The target is the probable cation efflux system protein CusF from Bordetella petrii.

Target sequence: MSQSSNSDSTAQSAEGTGAIDALDTQSGTVKLSHGPIKSLNWPAMTMSFPVAEKKLLQGLKVGDKVKFSLRNGSSSPVITKITPTQ

Starting nanobody, numbered sequentially along the chain: EVQLVESGGGLVQTGGSLRLSCTASGSNTPLYDMGWYRQVPGTQYELVAGIYNRAKLQYEDSVKGRFTISRDNAKNTLYLQMNSLKPEDTGMYYCAGKPEGTLPYSWGQGTQVTVSS

Backbone model:
Amino acid sequence: MSQSSNSDSTAQSAEGTGAIDALDTQSGTVKLSHGPIKSLNWPAMTMSFPVAEKKLLQGLKVGDKVKFSLRNGSSSPVITKITPTQ
Amino acid sequence: EVQLVESGGGLVQTGGSLRLSCTASGSNTPLYDMGWYRQVPGTQYELVAGIYNRAKLQYEDSVKGRFTISRDNAKNTLYLQMNSLKPEDTGMYYCAGKPEGTLPYSWGQGTQVTVSS
């Protein structure tokens, strides 16, 4: 029953916006209340994401409105870019 | 093409348990990223628990130690065991997932969980 799709499982990027509900700079995670993400068929929701690099969280605080990019492939979604929108 | 059907919801007392099931059908490829999400009407959805590529688990903080996500590959079924239920766990619970090599997630129609005091 195995399906042999070659390396087509490479990560793809998705974009979103939201507000920071919580930050854990020690573990490298951020909890976001984000708007819909159409490319993923996601509604507006609250979810925690790991970040690809902890330095991405520098300068952010709870309540900031942000835009962000997710790498979404064969593993959990990971934030690769997150910046305030003010 | 992919259909996800949830079951196992119901009315339960505080402190009780329920086991939710989600069966996937109609897919020619296995679903890799699967999870349980919930919504109290009038609020945002929130991730409850996720299982990614069978190796990584994620739980919302408020359910850690009480809920367990698992999968039976032979039955193509995702489970959520919910123990020590509290009234704040009340909501519509949805299963969602996607096949490898795609972006969009498929969503079920939901199953209601109501926890009374």

All structures described here, and every gain, loss or lack of change, are computed rather than measured.

## Design 1

The combination of T29D, K98I, L103W and Y105K is strongly disfavored by the calculation. In the starting nanobody, which remains the reference, CDR3 residue L103 rests against target Q12, S39 and L40, and Y105 against target L40 and W42. The variant cannot be placed reliably, so its contacts are unknown and no single replacement can be blamed.

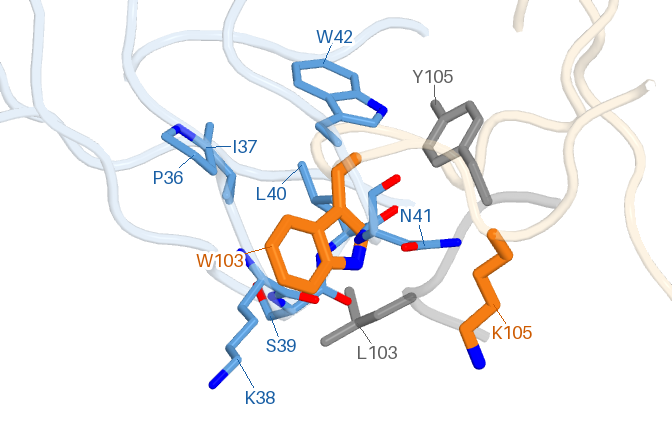
L103W and Y105K are laid onto the earlier pose near target S39, L40 and W42, with old side chains gray, new ones orange and target residues blue. These views use one predicted model apiece and draw its polar contacts as dashes; a bond that most other predictions lack is treated as absent in the text.

## Design 2

With Y32K, K98R, P104R and Y105L, the nanobody is predicted to bind better and becomes the reference. K32 and R98 both hydrogen-bond to the target's S75 backbone, and R98 also bonds to target N72. R104 bonds to the target's S39 backbone and lies against L40 and N41, which proline only grazes. L105 preserves the tyrosine's backbone bonds. Long hydrogen-bond donors plausibly suit these exposed carbonyls, although individual contributions are unresolved.

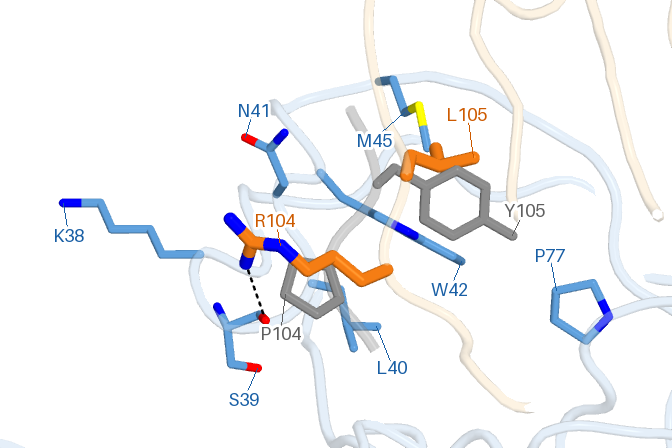
Y105L and P104R appear beside target S39, L40, N41 and W42.

## Design 3

D33F, G101L, L103F and L105T together are expected to give a weaker binder. The reference's L103 occupies a pocket lined by target Q12, S13, L40, R71, N72 and P77, with backbone hydrogen bonds to A11 and W42. Phenylalanine keeps the packing but loses both bonds, which may contribute. T105 trades packing against target W42 for a hydrogen bond.

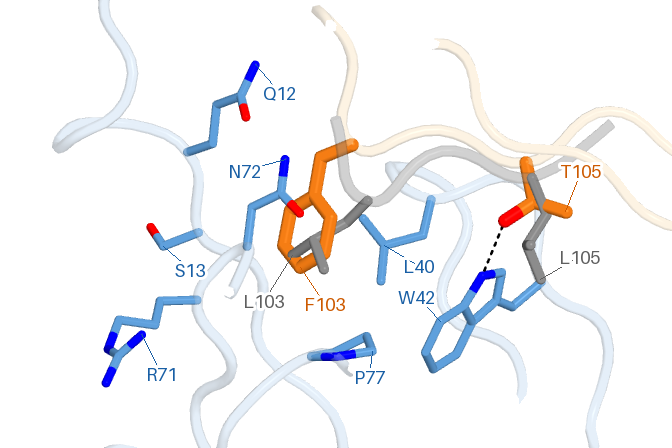
L103F and L105T are shown with target Q12, L40, W42 and P77.

## Design 4

P99R leaves predicted binding essentially unchanged and is not retained. Neither proline nor arginine at this CDR3 position makes lasting contact with the target.

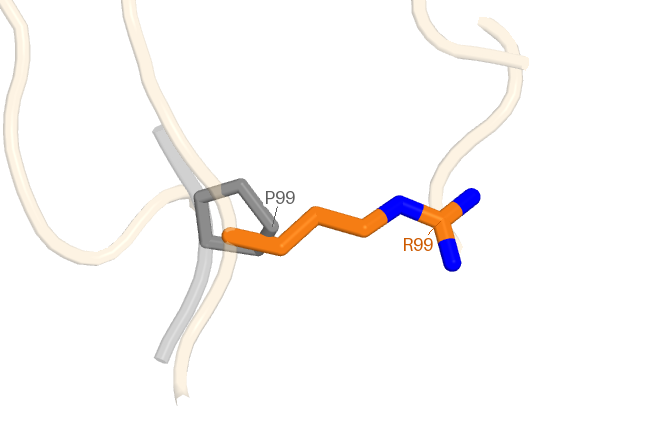
P99R is shown with no target residue near enough to draw.

## Design 5

L103Y alone is predicted to bind far worse. Tyrosine touches target Q12, N72 and G73, giving up the rest of the pocket and both of leucine's backbone bonds. Binder G101 also loses its bond to target Q12. The larger, hydroxyl-bearing ring probably cannot settle where leucine does.

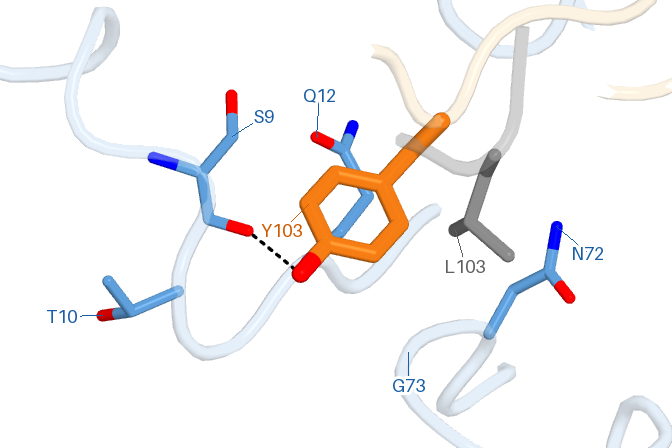
L103Y appears near target Q12, N72 and G73, with the old binder overlaid on the new pose.

## Design 6

The set Q58N, G101K, T102Y and L103T is heavily disfavored. Binder positions 101 and 102 lose their hydrogen bonds to target Q12 and A11, respectively, and T103 makes only a backbone bond to target N72. Threonine may be too small and polar for the pocket, though its effect is not isolated.

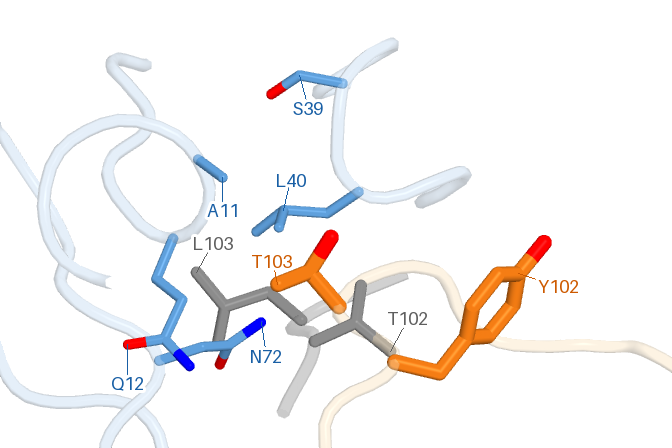
L103T and T102Y appear near target A11, Q12 and N72, with the old binder overlaid on the new pose.

## Design 7

K56T, in CDR2, is favored by the calculation and joins the reference. Lysine has no persistent target contact, threonine merely brushes target S75, and binder R98 loses its bond to target N72. These contacts do not explain the gain.

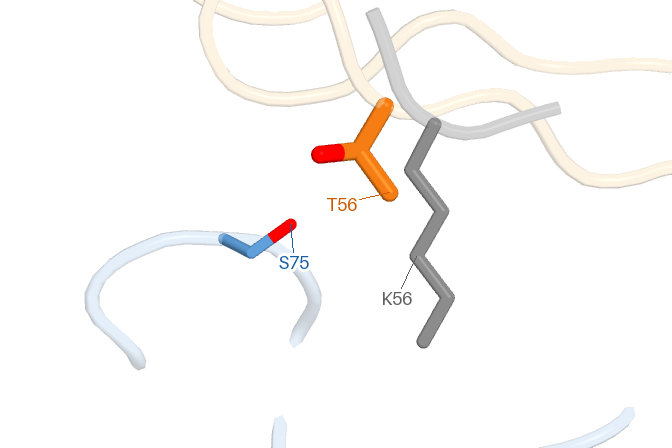
K56T is shown beside target S75.

## Design 8

E100P is neutral in the calculation, so the reference stands. Neither residue engages the target consistently from this CDR3 position, and new packing between binder N53 and target S74 brings no evident benefit.

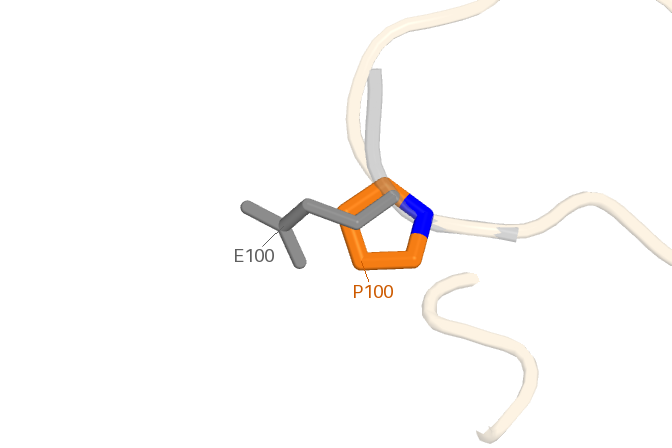
E100P appears without any target residue in drawing range.

## Design 9

Combining N53Y, L103F, R104V and L105H is expected to produce a much weaker binder. Y53 gains packing against target S74 and S75, and H105 adds a hydrogen bond to target W42. However, F103 loses target A11, S13, W42 and P77, while V104 only skims target L40 and N41. The CDR3 losses appear to outweigh the additions.

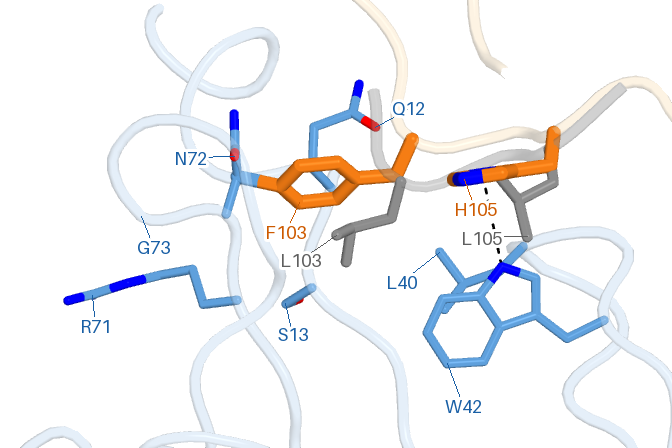
L103F and L105H are drawn with target Q12, L40, W42 and N72.

## Design 10

The replacement L103I is predicted to bind worse. Isoleucine keeps both backbone bonds and most of the pocket but no longer reaches target R71, and binder K32 loses its bond to target S75. Since isoleucine matches leucine in size, the pocket seems sensitive to where the side chain branches.

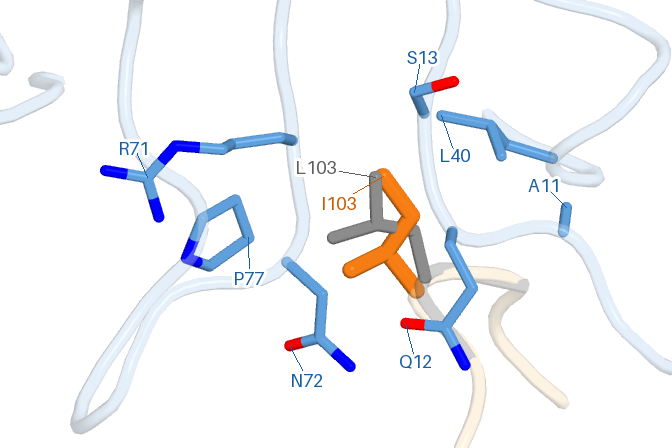
L103I is shown among target Q12, L40, R71 and P77.

## Design 11

A design carrying G101R, L103K, R104F and L105F is strongly disfavored. K103 loses target R71, N72 and P77, along with the backbone bonds to A11 and W42. R101 gives up the bond to target Q12 and F104 the packing against target L40, whereas F105 retains leucine's contacts. A charge is probably unwelcome in the partly hydrophobic pocket, but the other replacements may share the cost.

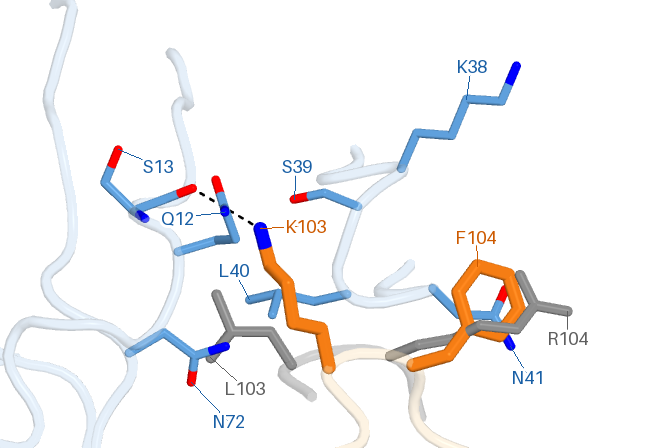
L103K and R104F appear near target Q12, L40 and N41, with the old binder overlaid on the new pose.

## Design 12

With D33N, Y52F, T56F and G101D, predicted binding is about the same, and none is carried forward. F52 keeps tyrosine's contacts with target S75 and S76 and adds M47. F56 leans on target S75, and D101 preserves the backbone bond to target Q12. The hydroxyl of binder Y52 may be dispensable, unless opposing effects cancel here.

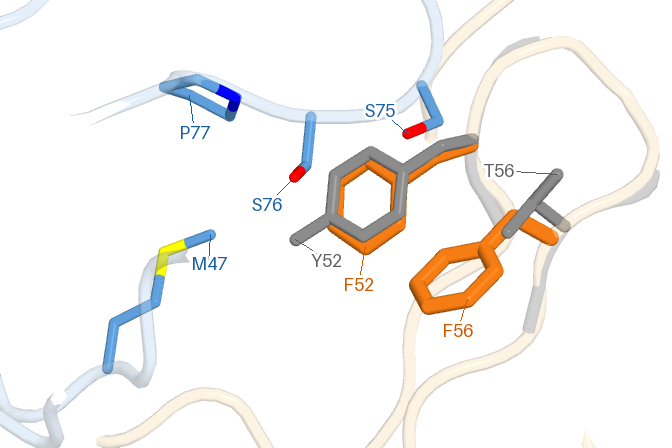
Y52F and T56F are drawn with target M47, S75, S76 and P77.

## Design 13

L57T makes no appreciable computed difference and is set aside. This CDR2 position lacks stable target contact with either side chain.

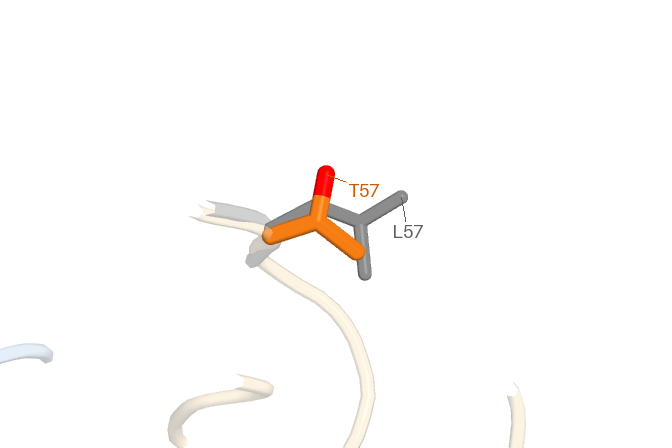
L57T is shown with no target residue close enough to include.

## Design 14

P30D, in CDR1, is expected to yield a stronger binder and enters the reference. Neither residue contacts the target steadily, although binder N53 now packs against target S75. An indirect effect of loop shape or charge is possible, but the contacts do not establish a cause.

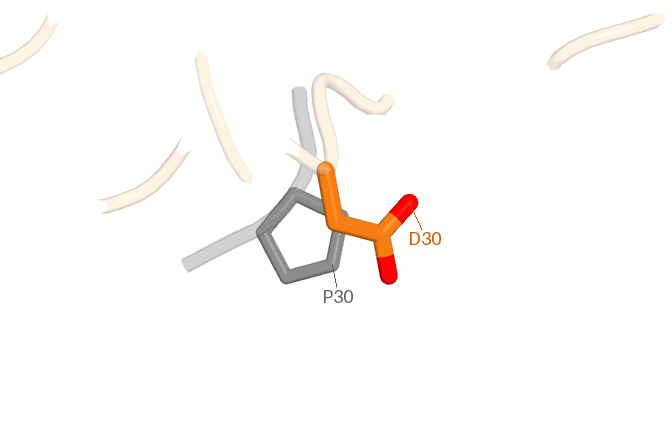
P30D appears with no target residue within drawing distance.

## Design 15

Y52R is predicted to bind much worse. The CDR2 tyrosine lies across target S75, S76 and P77, whereas arginine keeps only S76. Framework L47 also loses its packing against target M47. A flexible, charged side chain seems a poor substitute for a ring on this target segment.

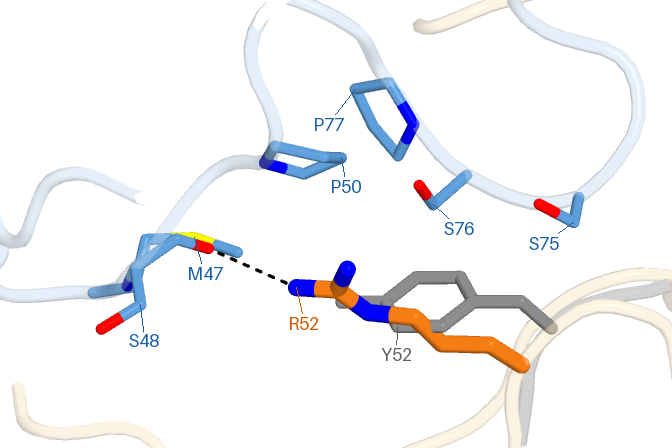
Y52R is shown near target M47, S75, S76 and P77.

## Design 16

The calculation disfavors L103M.

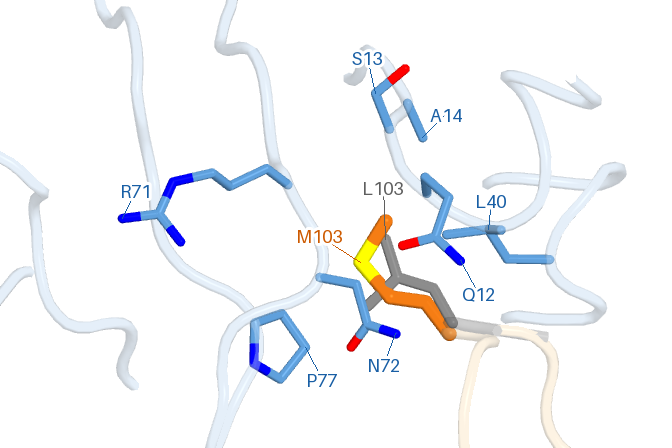
L103M is drawn among target Q12, L40, R71 and P77.

## Design 17

Y52L is expected to make a far weaker binder. Leucine abandons target S76 and P77 and scarcely reaches S75, while binder L47 loses its backbone bond to target T46 and its packing against M47. Taken with the arginine and phenylalanine designs, this suggests that position 52 needs an aromatic face, with hydrophobicity alone insufficient.

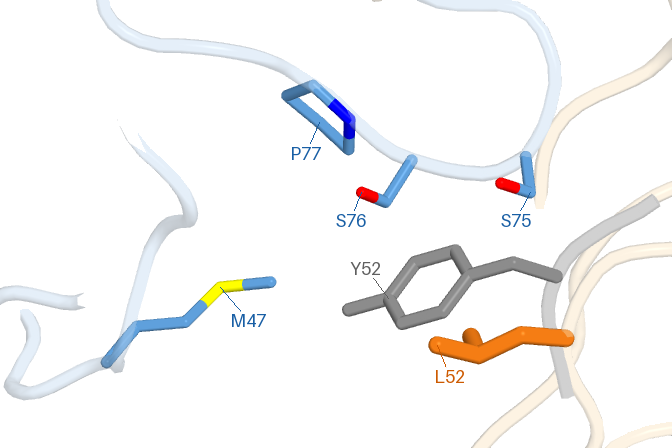
Y52L appears beside target M47, S75, S76 and P77.

## Design 18

Together, K32N, L103R, R104S and L105I are sharply disfavored. R103 hydrogen-bonds to target Q12 and S39 but forfeits most of the pocket. The shorter N32 and S104 lose their bonds to the target backbone at S75 and S39, and I105 no longer packs against target W42. Any of these losses could contribute.

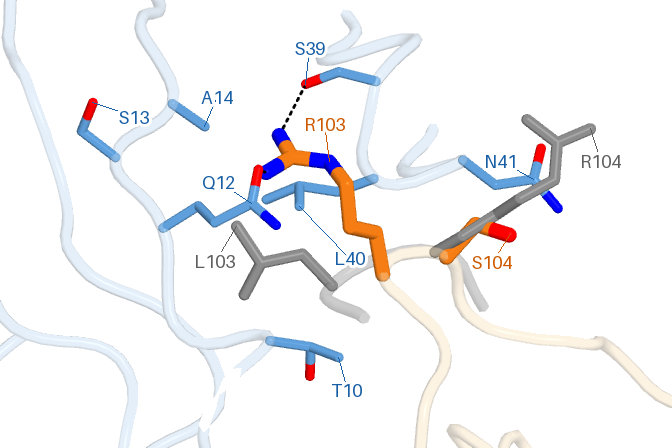
L103R and R104S appear near target Q12, S39 and L40, with the old binder overlaid on the new pose.

## Design 19

R104K is predicted to bind about as well as the reference, which keeps arginine. Lysine still packs against target L40 and N41 but lacks the hydrogen bond to target S39, suggesting that this bond adds little.

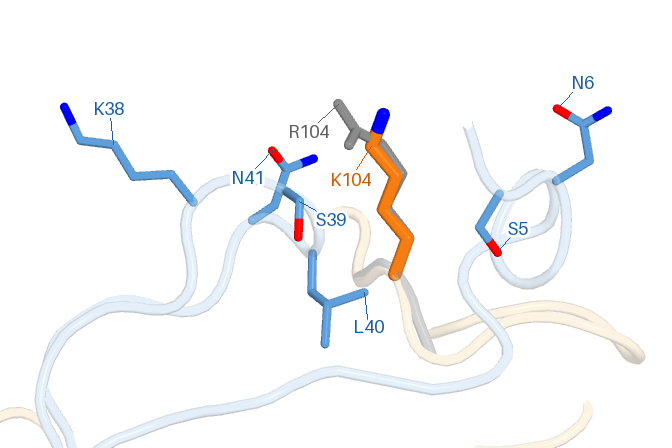
R104K is shown with target S39, L40 and N41.

## Overall design and target preferences

Design 14 is the best overall and is predicted to bind far better than the starting nanobody. It carries P30D, Y32K, K56T, K98R, P104R and Y105L.

Final sequence: EVQLVESGGGLVQTGGSLRLSCTASGSNTDLKDMGWYRQVPGTQYELVAGIYNRATLQYEDSVKGRFTISRDNAKNTLYLQMNSLKPEDTGMYYCAGRPEGTLRLSWGQGTQVTVSS

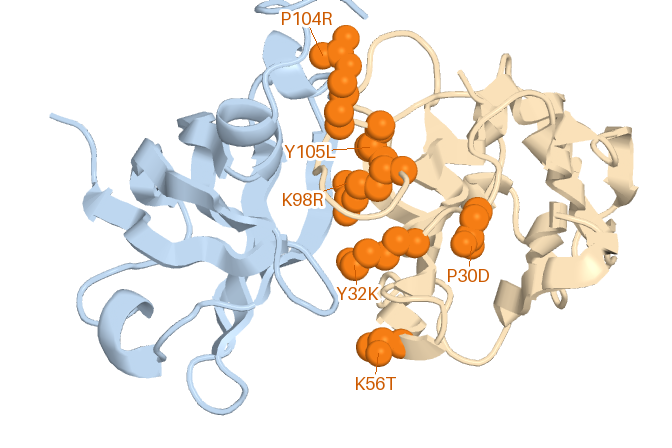
The final complex shows the target in pale blue, the binder in pale orange and side chains differing from the start as orange spheres.

The predictions favor leucine at binder position 103, seated among target Q12, S13, L40, R71, N72 and P77. Even methionine, which preserves all of leucine's contacts and adds target L70, falls short and is not retained, for reasons the contacts leave unclear. They also favor an aromatic ring at binder position 52, against target S75 to P77.

The preferred supporting residues are long, basic side chains at binder positions 32, 98 and 104, with leucine at 105 against target W42, although their benefit is seen only as a group. Binder D30 and T56 are each favored despite little or no direct contact. Framework Y37, Q44, Y45, L47 and W107 cover target P43 to M47, and binder E60 forms a salt bridge with target K31, but these positions are untested.

By these calculations, the changes to avoid are arginine or leucine at binder position 52 and every alternative tried at 103, particularly those that accompany a loss of pocket packing and of the backbone bonds to target A11 and W42.